Side-chain substitutions in a minibinder against a nematode SCP2 domain

The target was the SCP2 domain-containing protein from Caenorhabditis japonica.

Target sequence: MTQLLSPAIFEIMSDEISSGKHKSLEKIKGVVEFRILLNGKQECVWTIDLRNSPGKVFEGKCPAGIKVNSTVTIDDEQFVKLCLGELDPIQGFMSRKFKVQGDIFDDAETEYSAERRAEKCSLINF

Starting binder: MEEEEESEEEKRYREVKAKFETKKGRMMIIFVLRYFAYYFDNGDEEEAEETMREMRAFLRENP

All structures and binding changes described here were computed predictions, not laboratory measurements.

For this binder, the first design's p.Lys17Arg and p.Ile30Val were predicted to be binding-neutral. Arginine kept lysine's salt bridge to target Glu11, and the smaller valine still reached target Glu16, His22 and Leu25. Both substitutions were conservative, and the starting binder remained the running best.

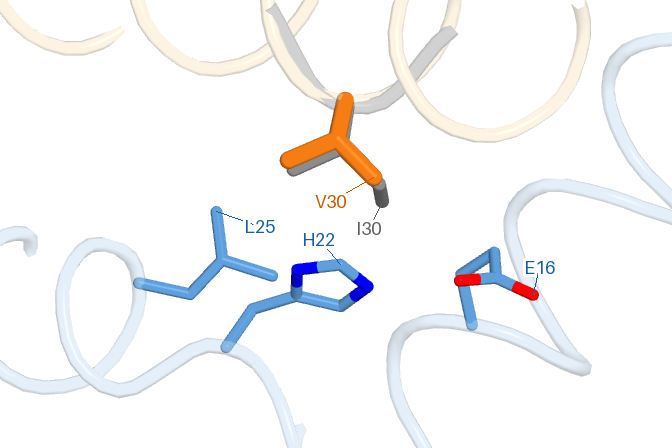
Binder p.Ile30Val beside target Glu16, His22 and Leu25, with the old side chain gray, the new one orange and target residues blue. In every panel, a dashed line is a polar contact in that particular model; the text goes by what most predictions agree on, which may be fewer bonds.

The second design introduced p.Ile30Leu, p.Leu33Val, p.Phe36Leu and p.Ala37Arg, and predicted affinity fell. Binder Leu33 had filled a hydrophobic pocket including target Met13, Ile17, Phe34 and Ile48, where valine reached only Met13. Binder Leu36 lost target Val72, Leu82 and Val100. Underfilling may have outweighed the new hydrogen bond from binder Arg37 to the target backbone. The set was dropped.

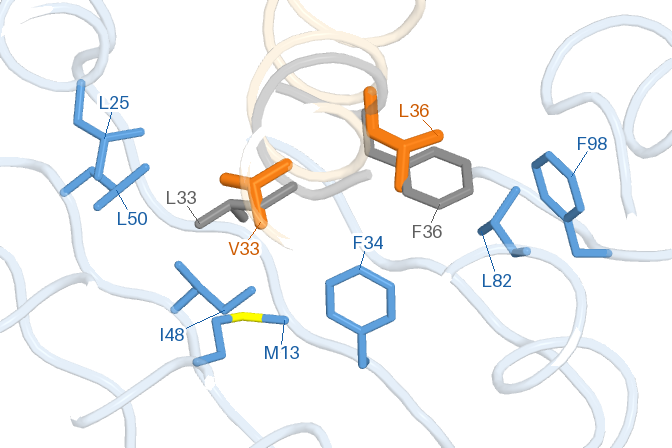
Binder p.Leu33Val and p.Phe36Leu with target Met13, Phe34, Ile48 and Phe98.

Introduced into the running best, p.Tyr13His and p.Tyr35Trp produced a predicted gain in binding. Histidine gave up target Ala8 but hydrogen-bonded to the backbone of target Gln3. Tryptophan's larger ring extended from target Pro89 onto Ile90 and Phe98, covering more nonpolar surface. Either could have helped, and both were carried forward.

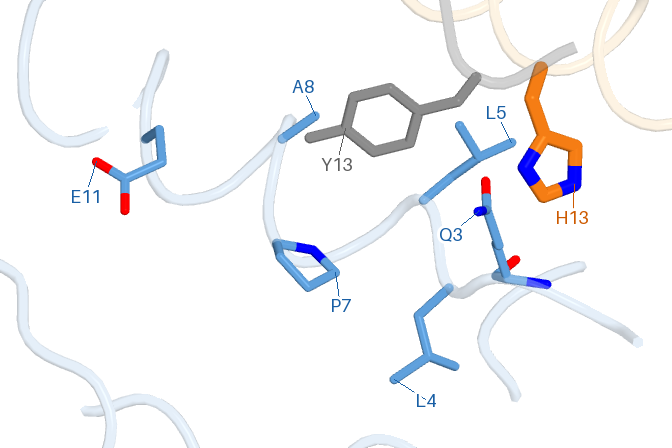
Binder p.Tyr13His near target Gln3, Leu5 and Ala8.

Engineered into that new running best, p.Asp41Val and p.Glu49Ala tightened modelled binding. The aspartate had made no lasting contact, whereas valine rested against target Gly30 and Asn69. Binder position 49 had no stable partner before or after. Added packing or the removal of two negative charges might explain the gain, and both substitutions stayed.

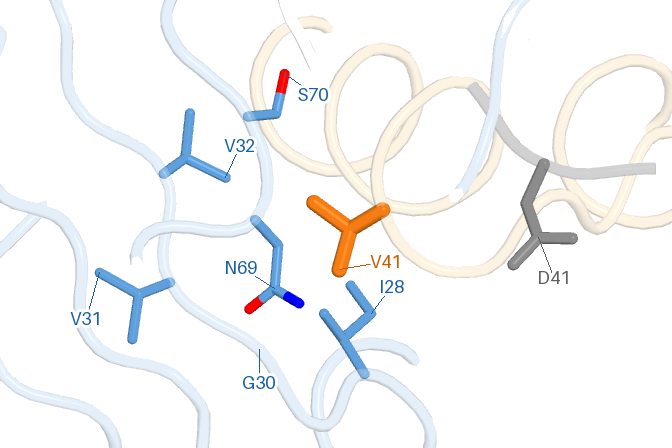
Binder p.Asp41Val near target Gly30 and Asn69, with the old binder laid onto the new pose.

In the fifth design, p.His13Phe and p.Met52Phe were predicted to leave binding about the same. Binder Phe52 added target Asp88 and Phe126 to methionine's partners, but Phe13 could not make histidine's hydrogen bond, and binder Arg56 lost its salt bridge to target Asp88. Gains and losses may have cancelled, and neither substitution was kept.

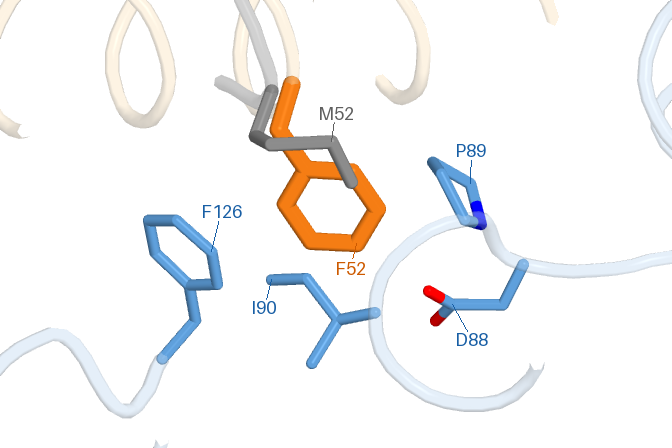
Binder p.Met52Phe with target Asp88, Pro89, Ile90 and Phe126.

With p.His13Glu, p.Glu21Ser, p.Val41Ile and p.Met55Phe, the binder's expected affinity fell. Glutamate lost the interactions with target Gln3, serine only grazed target Ile12, and phenylalanine traded target Pro89 for Gly85. Isoleucine did add target Ile28 and Val32, but apparently could not compensate. The running best stood.

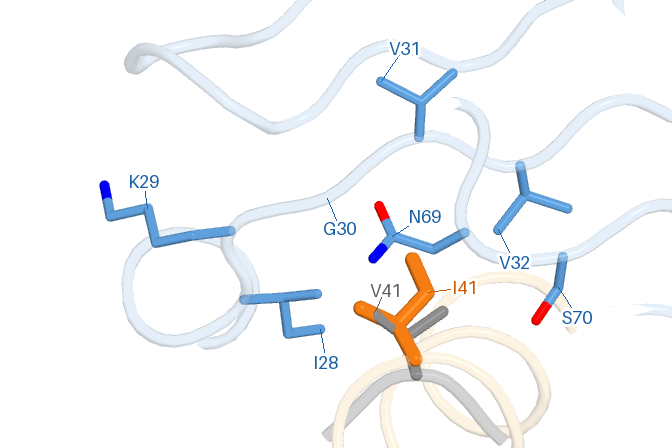
Binder p.Val41Ile with target Ile28, Gly30, Val32 and Asn69.

The seventh design combined p.Phe20Trp, p.Met28Gln and p.Arg34Met, producing a predicted loss in binding. Tryptophan spread onto target Leu5, Ala8 and Ile12, and it and glutamine hydrogen-bonded to the target backbone at Cys83 and Leu82, respectively. Methionine gave up arginine's hydrogen bond to target Ser24. The mostly richer contacts did not explain the loss, and the set was discarded.

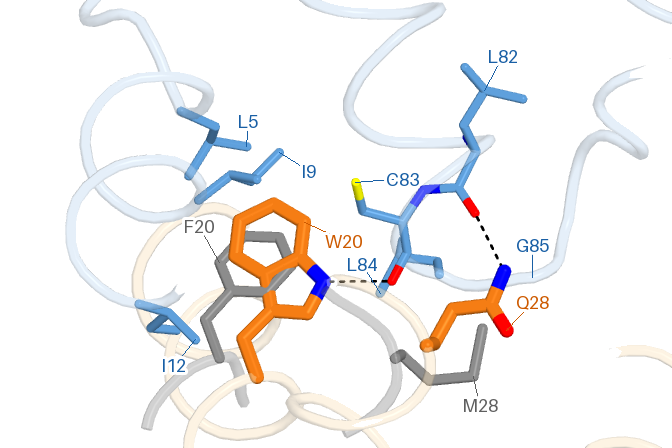
Binder p.Phe20Trp and p.Met28Gln with target Leu5, Ile12, Leu82 and Cys83.

Engineered into the running best, p.Lys19Arg, p.Phe20Leu and p.Met52His tightened predicted binding. Arginine added a salt bridge to target Glu86, and histidine hydrogen-bonded to target Asp88 while retaining Pro89 and Ile90. Leucine let go of target Val80 but held Ile9, Cys83 and Leu84. Polar partners plausibly suited this acidic loop, and all three substitutions were carried forward.

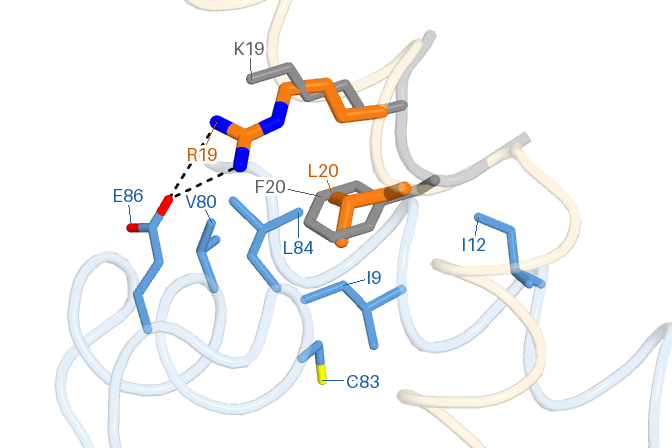
Binder p.Phe20Leu and p.Lys19Arg with target Ile9, Cys83, Leu84 and Glu86.

For this binder, the ninth design's p.Leu20Phe and p.Leu33Gln were predicted to hinder binding. Phenylalanine regained target Val80, while glutamine placed a polar amide among target Met13, Ile17 and Ile48. Burying an amide without a hydrogen-bond partner is usually costly, though the reversion to phenylalanine may have contributed. Both leucines stayed.

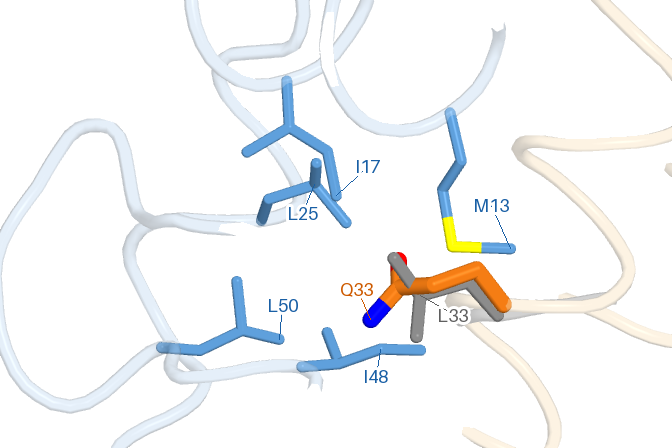
Binder p.Leu33Gln among target Met13, Ile17, Leu25 and Ile48.

The tenth design carried p.Lys17Trp, p.Arg19Thr, p.Leu20Ile and p.Tyr39Glu, and computed affinity fell. Tryptophan found nothing beyond target Ala8, threonine lost the salt bridge to target Glu86, and isoleucine shifted away from target Cys83 and Leu84. Glutamate paired with target Arg117 but surrendered tyrosine's hydrogen bonds to the target backbone. Any of these losses could have mattered, and nothing was retained.

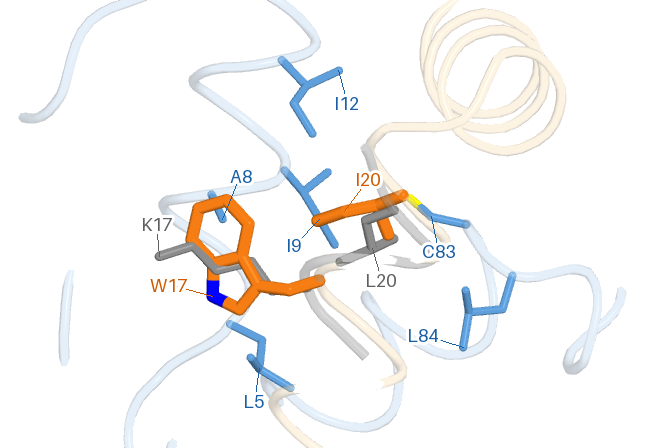
Binder p.Leu20Ile and p.Lys17Trp with target Ala8, Ile9, Cys83 and Leu84.

Introduced into the running best, p.Lys17Leu, p.Val32Thr, p.Phe36Ile and p.Tyr39Met produced a predicted gain. Leucine switched from target Ala8 to Leu5, threonine kept target Leu82 and Cys83, and isoleucine held only target Phe34. Methionine also surrendered tyrosine's hydrogen bonds but extended its packing to target Cys121. Nearby, binder Glu45 met target Lys120 and binder Arg53 hydrogen-bonded to target Asn125, suggesting a closer fit against that helix. All four were carried forward.

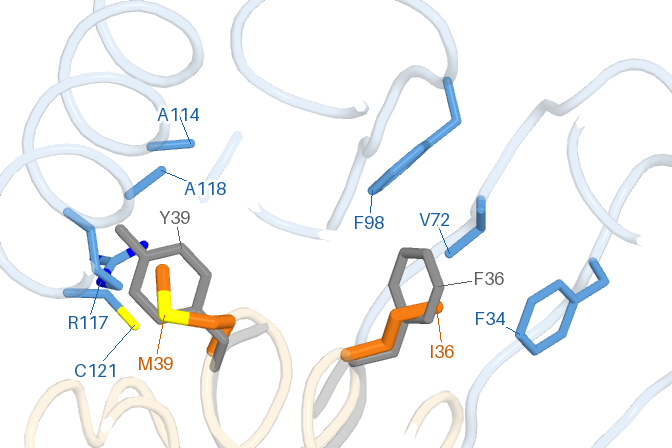
Binder p.Tyr39Met and p.Phe36Ile with target Phe34, Arg117, Ala118 and Cys121.

The twelfth design added p.Ile30Leu, p.Val41Ser, p.Asn42Ile and p.His52Leu, loosening modelled binding. Binder Leu30 kept the same partners, and Ser41 exchanged packing for a hydrogen bond to target Ser70. Binder Ile42 lost the hydrogen bond to the backbone of target Lys27, and Leu52 lost those to target Asp88 and Asn125. Removing these polar links was a likely cost, and the running best was unchanged.

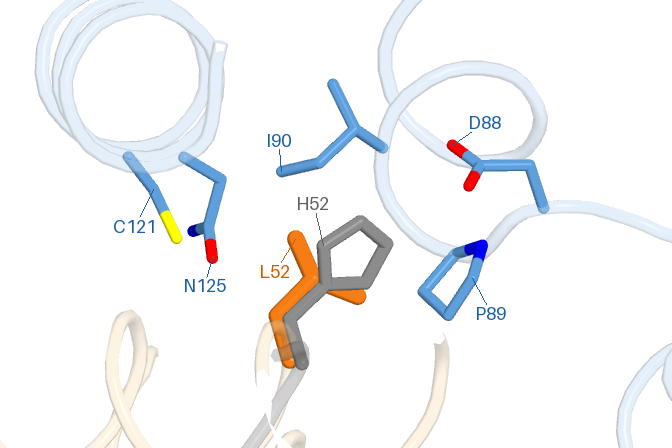
Binder p.His52Leu with target Asp88, Pro89, Ile90 and Asn125.

For this binder, p.Phe40Tyr and p.Glu45Ala were predicted to be binding-neutral. Tyrosine kept target Phe93 and Val100 and added Ala114. Alanine lost the salt bridge to target Arg117 but touched Cys121. That salt bridge seemed dispensable in this setting, though neither substitution was adopted.

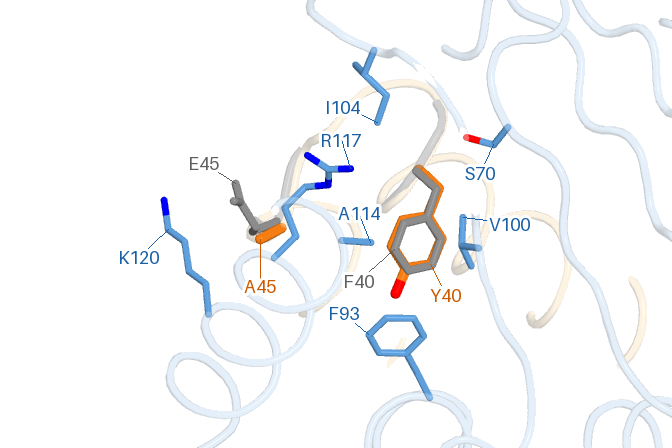
Binder p.Phe40Tyr and p.Glu45Ala with target Phe93, Val100, Ala114 and Arg117.

When p.Phe40Tyr was paired with p.Arg34Leu, expected affinity held steady. Leucine stayed against target Ser24 and Leu25 without arginine's hydrogen bond, while tyrosine gained one to the backbone of target Ala114 and left Phe93. Binder position 40 appeared to accept either aromatic ring, and the running best stood.

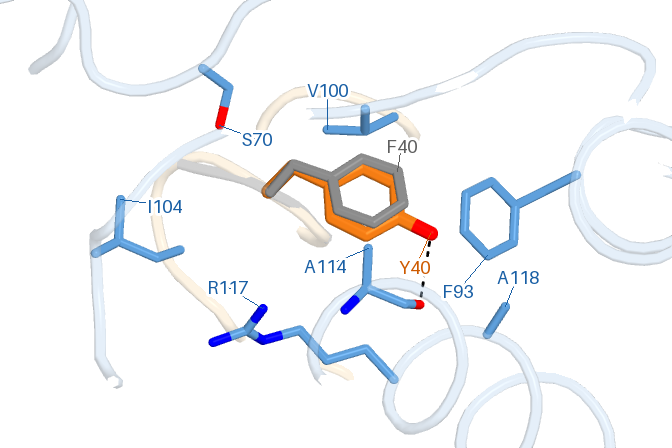
Binder p.Phe40Tyr with target Phe93, Val100, Ala114 and Arg117.

The fifteenth design brought in p.His13Tyr, p.Leu20Phe, p.Thr32Ile and p.Trp35Phe, producing a predicted loss. Tyrosine lacked histidine's hydrogen bond, by then to the backbone of target Leu4, and binder Phe35 fell short of target Cys121. Binder Phe20 and Ile32 added target Val80 and Pro89, respectively, but extra packing apparently did not make up the difference. The set was dropped.

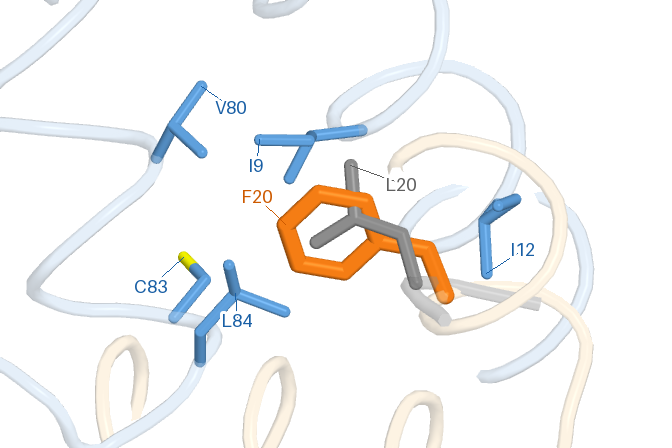
Binder p.Leu20Phe with target Ile9, Val80, Cys83 and Leu84.

Engineered into the running best, p.Val41Ile and p.Glu50His preserved predicted binding and were not kept. Isoleucine again added target Ile28 and Val32, while binder position 50 only brushed target Asn125 either way. This suggested that isoleucine had not caused the sixth design's loss.

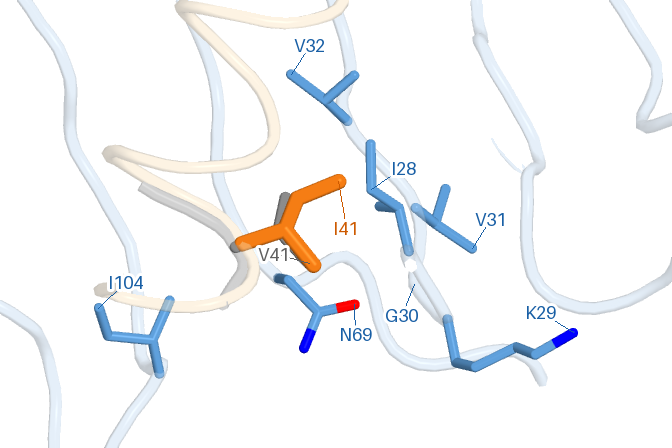
Binder p.Val41Ile with target Ile28, Gly30, Val32 and Asn69.

The best overall was the eleventh design, which had a confidently modelled interface and was predicted to bind far better than the starting binder.

Its sequence: MEEEEESEEEKRHREVLARLETKKGRMMIIFTLRWIAYMFVNGDEEEAAETHREMRAFLRENP

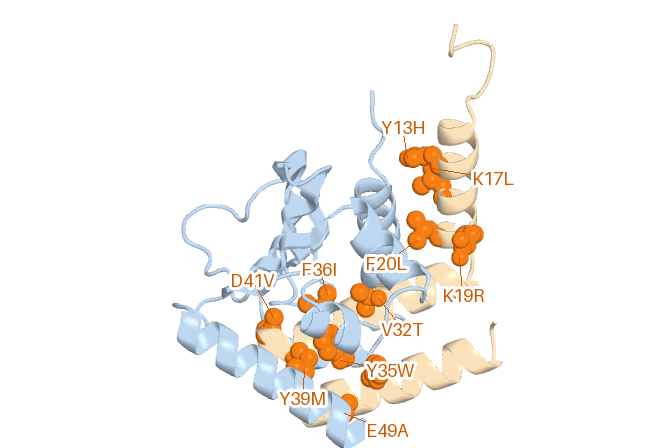
The final complex, with the target pale blue, the binder pale orange and side chains that differ from the start as orange spheres.

Because substitutions always came in groups, preferences at single positions remained inferences. The predictions favored a hydrophobic core on the binder's second helix: Ile29 and Leu33 against target Met13 and its neighbors, Trp35 over target Pro89 and Ile90, Met39 against target Cys121, an aromatic ring at 40 by target Val100, and valine or isoleucine at 41 by target Gly30. On the first helix, they favored Leu20 against target Ile9, Cys83 and Leu84.

Around that core, they favored polar side chains with definite partners: binder His13 with the target's N-terminal backbone, Arg19 with target Glu86, Asn42 with the backbone of target Lys27, and His52 with target Asp88 and Asn125. They argued against shrinking binder Leu33 or making it polar, replacing Leu20 with an aromatic or beta-branched residue, and stripping away those polar links. Extra bulk and extra contacts were no reliable route to tighter predicted binding.